Mutating a minibinder against an Actinomycetes tyrosine-type recombinase/integrase

Target, a tyrosine-type recombinase/integrase (possibly a single domain): MTSSASNIVIWPRTRLAAIEQHISERFRLAVIIGAGCGLRQGEILGLGTEDIDRDSMVVHVRRQIRMVERRIVFALPKGGKTRVVPLSGAVLDHITAHLDDFPPSSITLPWDNPDGGPVSVDLLMTGDEGRLYSGDLFNKVIWQGTFRSASLVYRKRADGMHALRHFFASTLLSQGVSVKELAAYLGHSDPGFTLRTYTHLVPSSYERARSAIDGVLAVG

Starting binder and first template: MNLEKMSYDELVALAKKVGIKPDDDDDDIEAENYTEETRKKLSQRTADYWSYDELLMMLIEYYEQNQ

The two are predicted to dock like this:
């Protein structure tokens, strides 16, 4: 029997803002997508223009970037499943502004393994001249570098990019989004994982329960 | 030192010498699944995890930061 000891650290808004301010401009959108859509690091780095659905106001999470046998590849998200995440107007505004400054790069990578067939994606976030970053390289060069630029101590296992997903989860739960909905957005096939991870953030209010019942049963 | 003319094996050896290795953490592992065995497996990774171009960039950054 294994249970997770919760060590989830929720960043205050001020820490998120500091990271956003000090990260390289080409990757500022990564902070916004992580905090606003809850994508995993590889999914953020593999996000293309075709994944942004303005008509339905969603983001299609179709792939991630992974390192496999010393090659960067595109692959399905962890767990092998795509998903759809709501796209807020504020996040879309950030995407739009990003594209004005940093047009997408057409990147072709093997699918799933180094010998896989080529797949081309117009990626939103690359370095200069289409430079690709694996998740580990991004962490060492861009992400941890941002903490140095902001004069913040990087806390191992607390300040990785997954902190953005925690911020997303905390925000949604605080606003009444159900654990089941959140699990779907995070790509968790089992809402139990989501509940165990974020149990301490799930709202509980006797007053809300009372008001709901009163709204149905009030004499009147 | 001309890093751009080094072979992959030379870059790996140099990275190991200066202590450049993948982090023993993985952003994609949910906290519940970050077991002691997973942590140990991650901690055993070495510089030969990366591609040539990534090793080159890591080493260039390393020497620039230590000027």

All structures and binding effects described here are computed predictions, not measurements.

1. Q: Would the E54->K mutant bind the target more weakly than the template, or more strongly? A: More weakly, by prediction. Binder E54 hydrogen-bonds to the side chain and backbone of target S134 and rests against L137. Lysine cannot accept hydrogen bonds, which may be why the mutant has no reliable docked position.

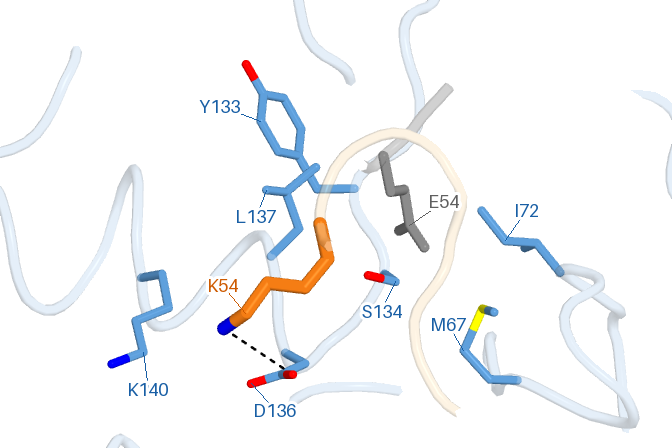
E54->K, with the old side chain gray, the new one orange, and target residues including S134 and L137 blue. Dashes in these pictures mark polar contacts in a single prediction; the text counts only contacts that most of the models share.

2. Q: Should S51->E go into the affinity-maturation round? A: Yes; it is predicted to boost binding. The binder's loop serine only grazes target M67 and R70. The longer, charged glutamate packs against target M67 and I72, forms a salt bridge with R71 and hydrogen-bonds to the I72 backbone. This mutant becomes the template.

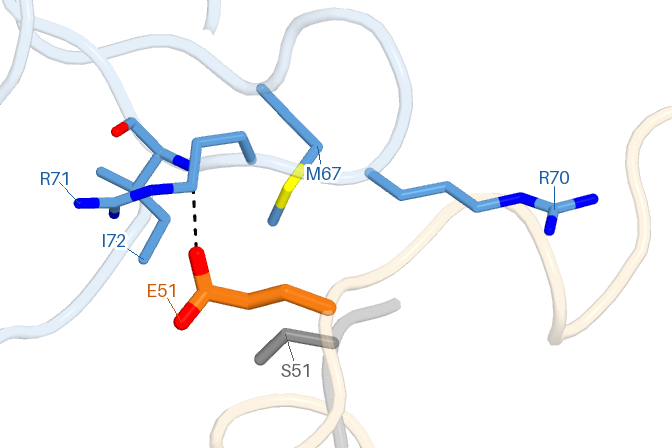
S51->E beside target M67, R70, R71 and I72.

3. Q: Is binding lower or higher after D28->Y? A: Lower, as modelled. In binder helix 2, D28 lies against target R40 and K78. A bulky aromatic ring may fit poorly there, though the mutant's placement is too uncertain to tell.

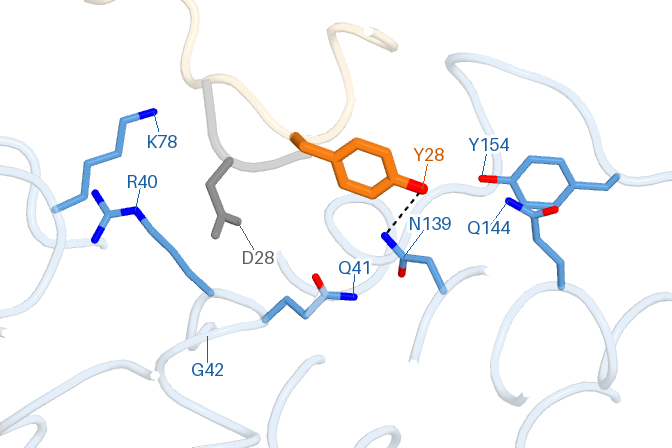
D28->Y near target R40, Q41 and K78.

4. Q: In what direction, if any, would D26->N/D53->M move binding? A: Sharply downward, the prediction says. Binder D26 (helix 2) and D53 (helix 4) only brush target K78 and R131, respectively, yet the mutant docks unconvincingly. Such light contacts do not explain the drop; losing negative charge near a basic surface might.

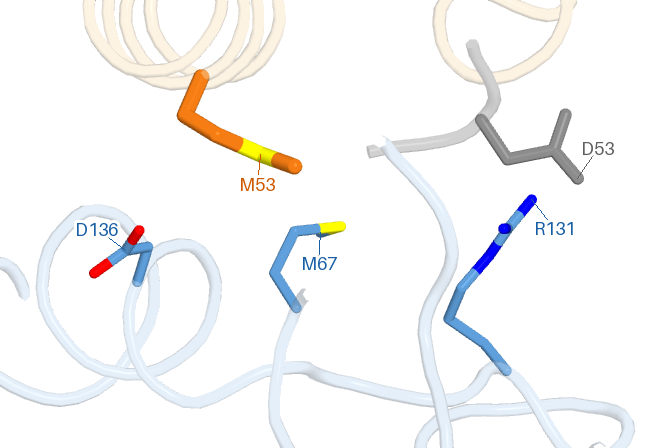
D53->M, overlaid on the template's pose, with target M67, R131 and D136.

5. Q: Does K21->G/D23->Q/D28->A leave binding intact? A: No, it severely impairs predicted binding. In the template, loop residue K21 skims target K140, D23 forms a salt bridge with that lysine, and D28 meets target R40 and K78. No dependable complex emerges for the mutant. Lost acids or a floppier loop could be responsible.

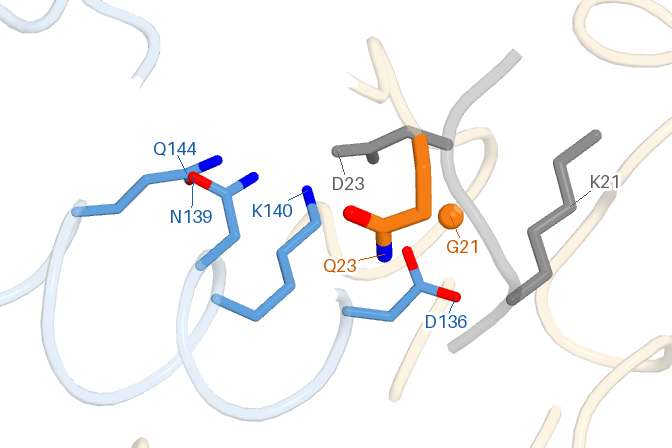
D23->Q and K21->G near target N139, K140 and Q144.

6. Q: Would the E32->L mutant bind more weakly or more strongly? A: More weakly, the model suggests. The binder's loop glutamate lies against target F193 and pairs with R196. Leucine cannot form that salt bridge and scarcely reaches target A5 and F193. Binder E30 also loses its bridge to target R165.

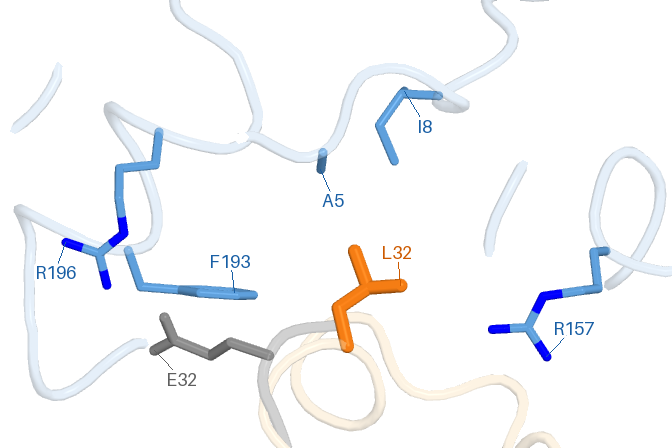
E32->L with target A5, F193 and R196.

7. Q: Should E51->I go into the affinity-maturation round? A: No; it is expected to undermine binding. Isoleucine packs against target M67 and R70 but gives up the R71 salt bridge and the I72 backbone hydrogen bond. Hydrophobic contact alone seems a poor substitute at this loop position.

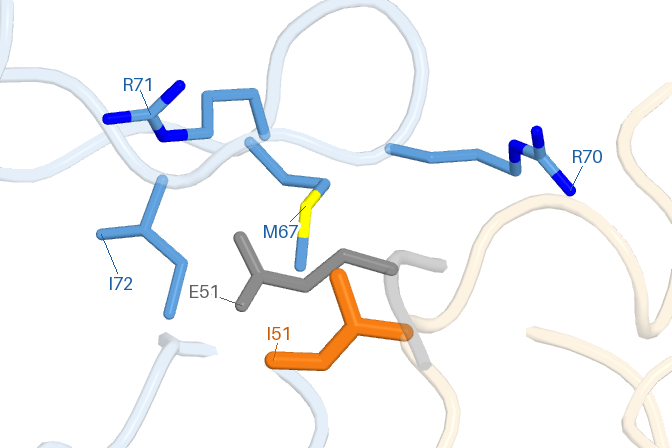
E51->I beside target M67, R70, R71 and I72.

8. Q: Is binding lower or higher after D26->E/E61->Y? A: Higher, as computed. With an extra methylene, binder E26 turns a glancing contact with target K78 into a salt bridge. In helix 4, binder Y61 keeps the packing against target V141 and hydrogen-bonds to R148. Either mutation could supply the gain, and both enter the template.

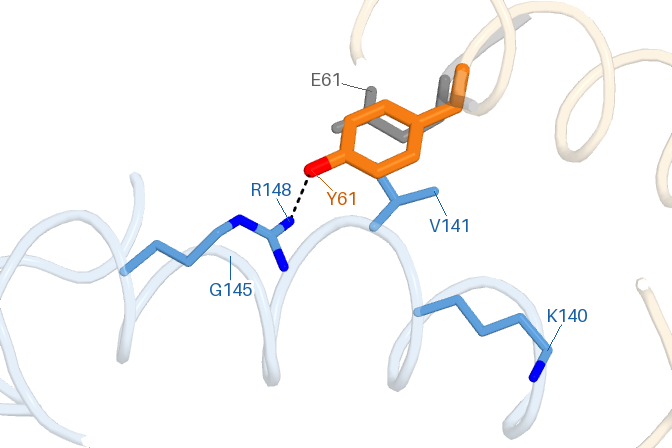
E61->Y with target K140, V141 and R148.

9. Q: In what direction, if any, would N33->F move binding? A: No direction; predicted binding stays about level. Binder loop residue N33 has no lasting partner, whereas phenylalanine leans on target K78 and G79. Binder D27 and D28 meanwhile lose their packing against target Q41 and R40, perhaps cancelling the benefit. The template keeps N33.

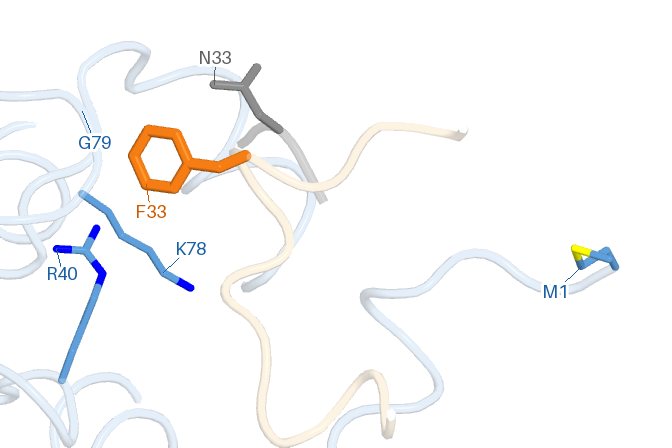
N33->F near target K78 and G79.

10. Q: Does D23->E/E26->W/Y61->H leave binding intact? A: No, it impairs modelled binding. Binder E23 bridges to target K140 and K156, but W26 abandons target K78, and H61 lacks the hydrogen bond to target R148. The binder also shifts, so the lost polar contacts are plausible causes but cannot be separated.

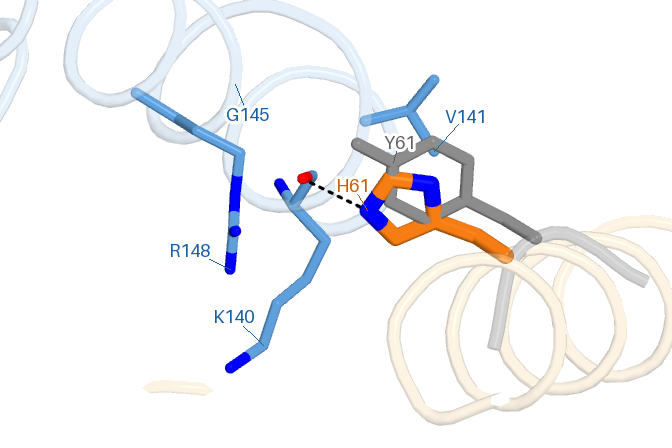
Y61->H with target K140, V141 and R148.

11. Q: Would the D48->E/E54->L mutant bind more weakly or more strongly? A: Far more weakly, by prediction. Binder loop position 48 hardly reaches target R70 with either acid. Leucine at 54 forfeits the hydrogen bonds to target S134 and settles against D136, L137 and K140 as the binder moves. That makes E54->L the likelier cause, though it is not tested alone.

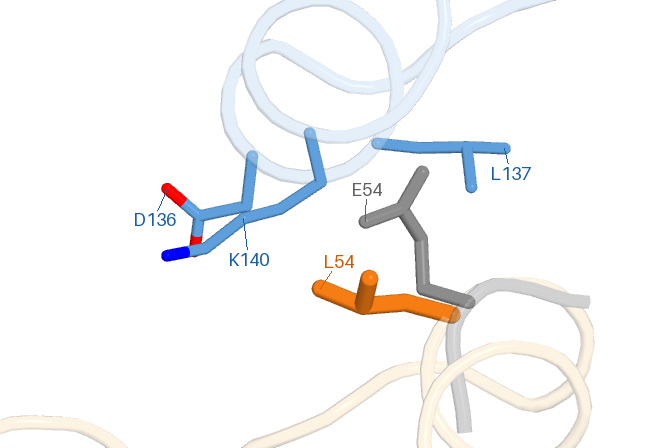
E54->L, with the template overlaid on the new pose, near target D136, L137 and K140.

12. Q: Should D28->L/I29->T/E30->D go into the affinity-maturation round? A: Yes; computed binding improves. In the loop after helix 2, binder D30 retains target R165 and F193 while adding a salt bridge to R40 and a hydrogen bond to H188. Binder T29 packs against target H162 and hydrogen-bonds through its own backbone to K78, where isoleucine made only faint contacts. Binder L28 touches little, so D30 appears to take over target R40 from D28. The credit cannot be divided, and all three join the template.

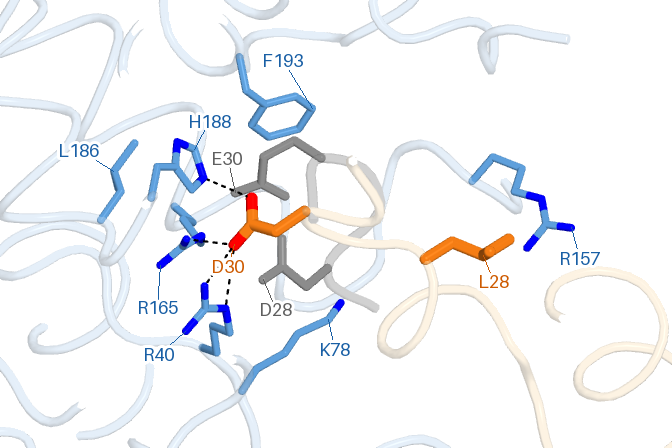
E30->D and D28->L with target R40, K78, R165, H188 and F193.

13. Q: Is binding lower or higher after D27->R/R39->N/M57->I? A: Much lower, as modelled. In helix 2, binder position 27 loses its backbone hydrogen bond to target K78 and brings a positive charge near R157. Binder position 39 still has no lasting partner, and 57 still meets target R131 and L137. Repulsion may therefore explain why the binder shifts and sheds salt bridges to target K156 and R157.

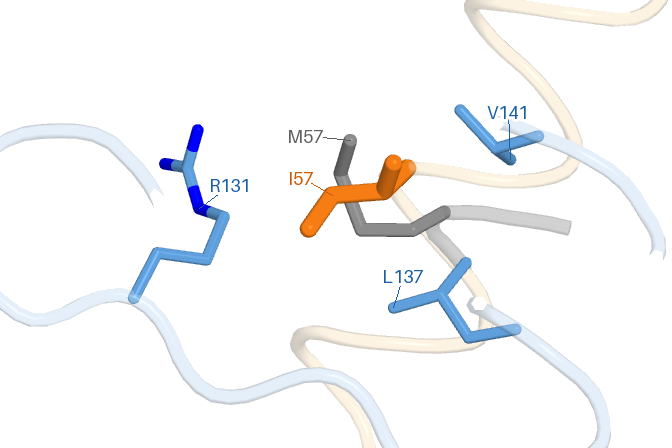
M57->I beside target R131, L137 and V141.

14. Q: In what direction, if any, would E51->K move binding? A: Downward, the prediction says. Lysine still lies against target M67 and I72, but the R71 salt bridge and I72 backbone hydrogen bond disappear. As with isoleucine, the missing carboxylate seems to matter.

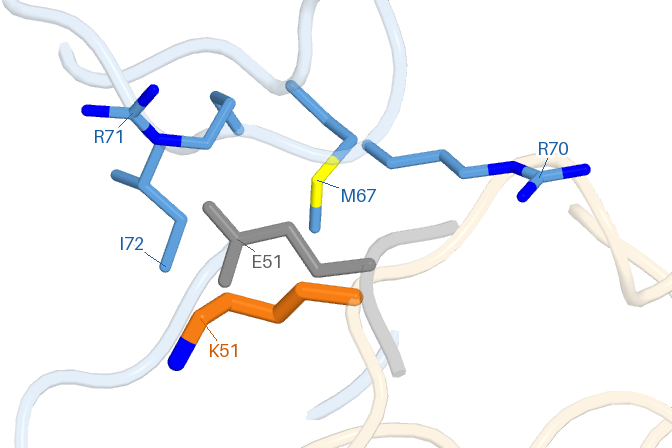
E51->K beside target M67, R70, R71 and I72.

15. Q: Does Y49->V/E54->L/Y61->W leave binding intact? A: No, it greatly impairs predicted binding. Binder loop residue V49 loses tyrosine's hydrogen bond to the target M67 backbone, L54 again gives up target S134, and W61 leaves target K140 and V141. The binder shifts, as in mutant 11, which casts suspicion on the shared E54->L without proving it.

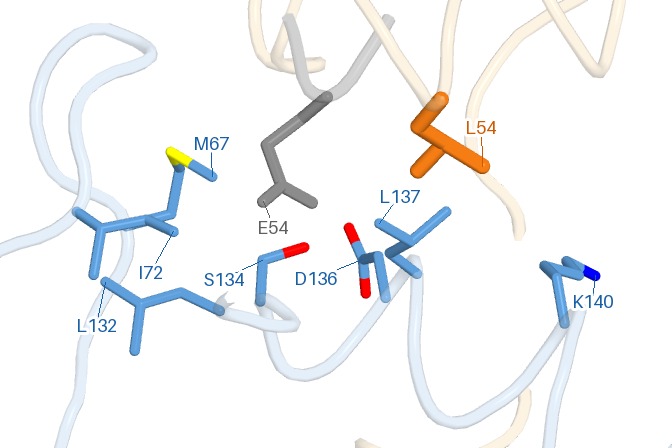
E54->L with target S134, D136, L137 and K140.

16. Q: Would the W50->Y/E51->S/Y61->D mutant bind more weakly or more strongly? A: More weakly, as computed. Binder Y50 hydrogen-bonds to target D136, as tryptophan did, and also to K140. Binder D61 keeps target V141 and pairs with R148. Serine at 51, however, loses the hold on target M67, R71 and I72, probably undoing the gain of mutant 2.

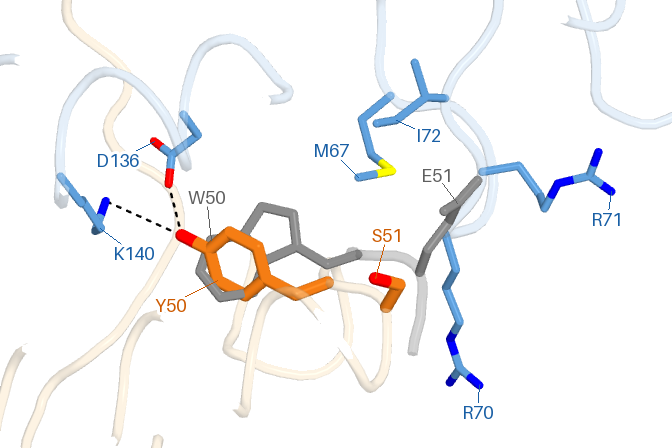
W50->Y and E51->S with target M67, R71, I72, D136 and K140.

17. Q: Should L28->A/D30->S go into the affinity-maturation round? A: No; it is predicted to undermine binding. As the binder shifts, its A28 gains a backbone hydrogen bond to target N139. Neutral serine at 30 lacks aspartate's links to target R40, R165 and H188, which is plausibly the greater effect.

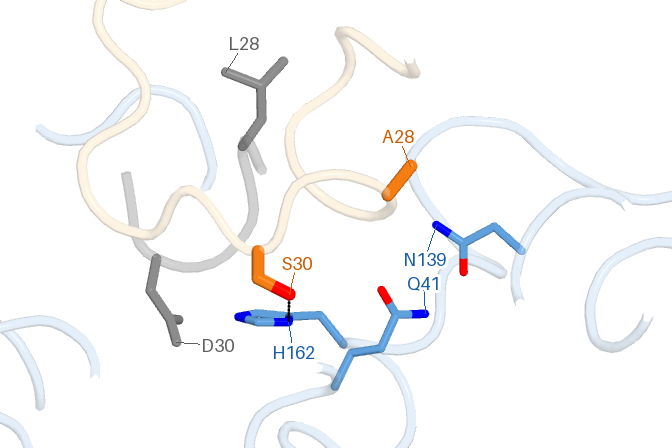
D30->S and L28->A, with the template overlaid on the new pose, near target Q41, N139 and H162.

The best design is mutant 12, which carries D26->E/D28->L/I29->T/E30->D/S51->E/E61->Y and is predicted to bind far better than the start.

Its sequence: MNLEKMSYDELVALAKKVGIKPDDDEDLTDAENYTEETRKKLSQRTADYWEYDELLMMLIYYYEQNQ

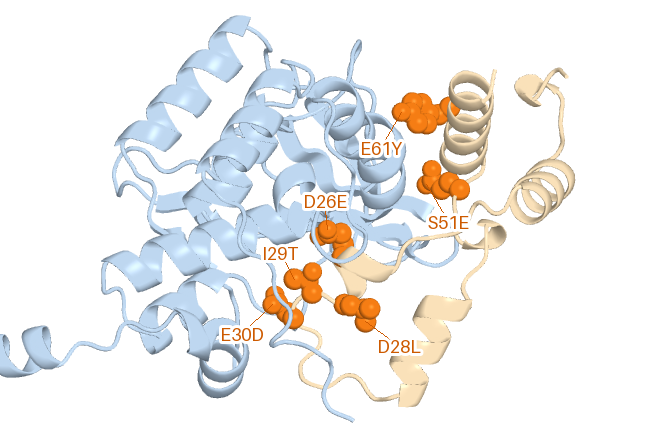
The final complex, with the target pale blue, the binder pale orange and the side chains that differ from the start as orange spheres.

The predictions favor a binder that meets this target's basic residues with well-placed acids. Single mutations give the clearest support to binder E51 (facing target R71 and the I72 backbone), E54 (target S134) and E32 (target F193). Combined mutations support aspartate at binder 30, among target R40, R165 and H188, and an acidic stretch from 23 to 27. In the final model, binder D23 to D25 pair with target K156 and R157, while binder E26 now hydrogen-bonds to target M161 and H162.

Around these polar anchors, the favored design packs with aromatic side chains and methionines: binder Y49 and W50 cover target M67, and binder M57, M58 and Y61 cover the patch around target L137, K140 and V141. The predictions disfavor lysine at binder 51 or 54, isoleucine or serine at 51, leucine at 32 and tyrosine at 28. Less directly, they argue against leucine at 54, arginine at 27 and removing the acids at 23, 26 or 30.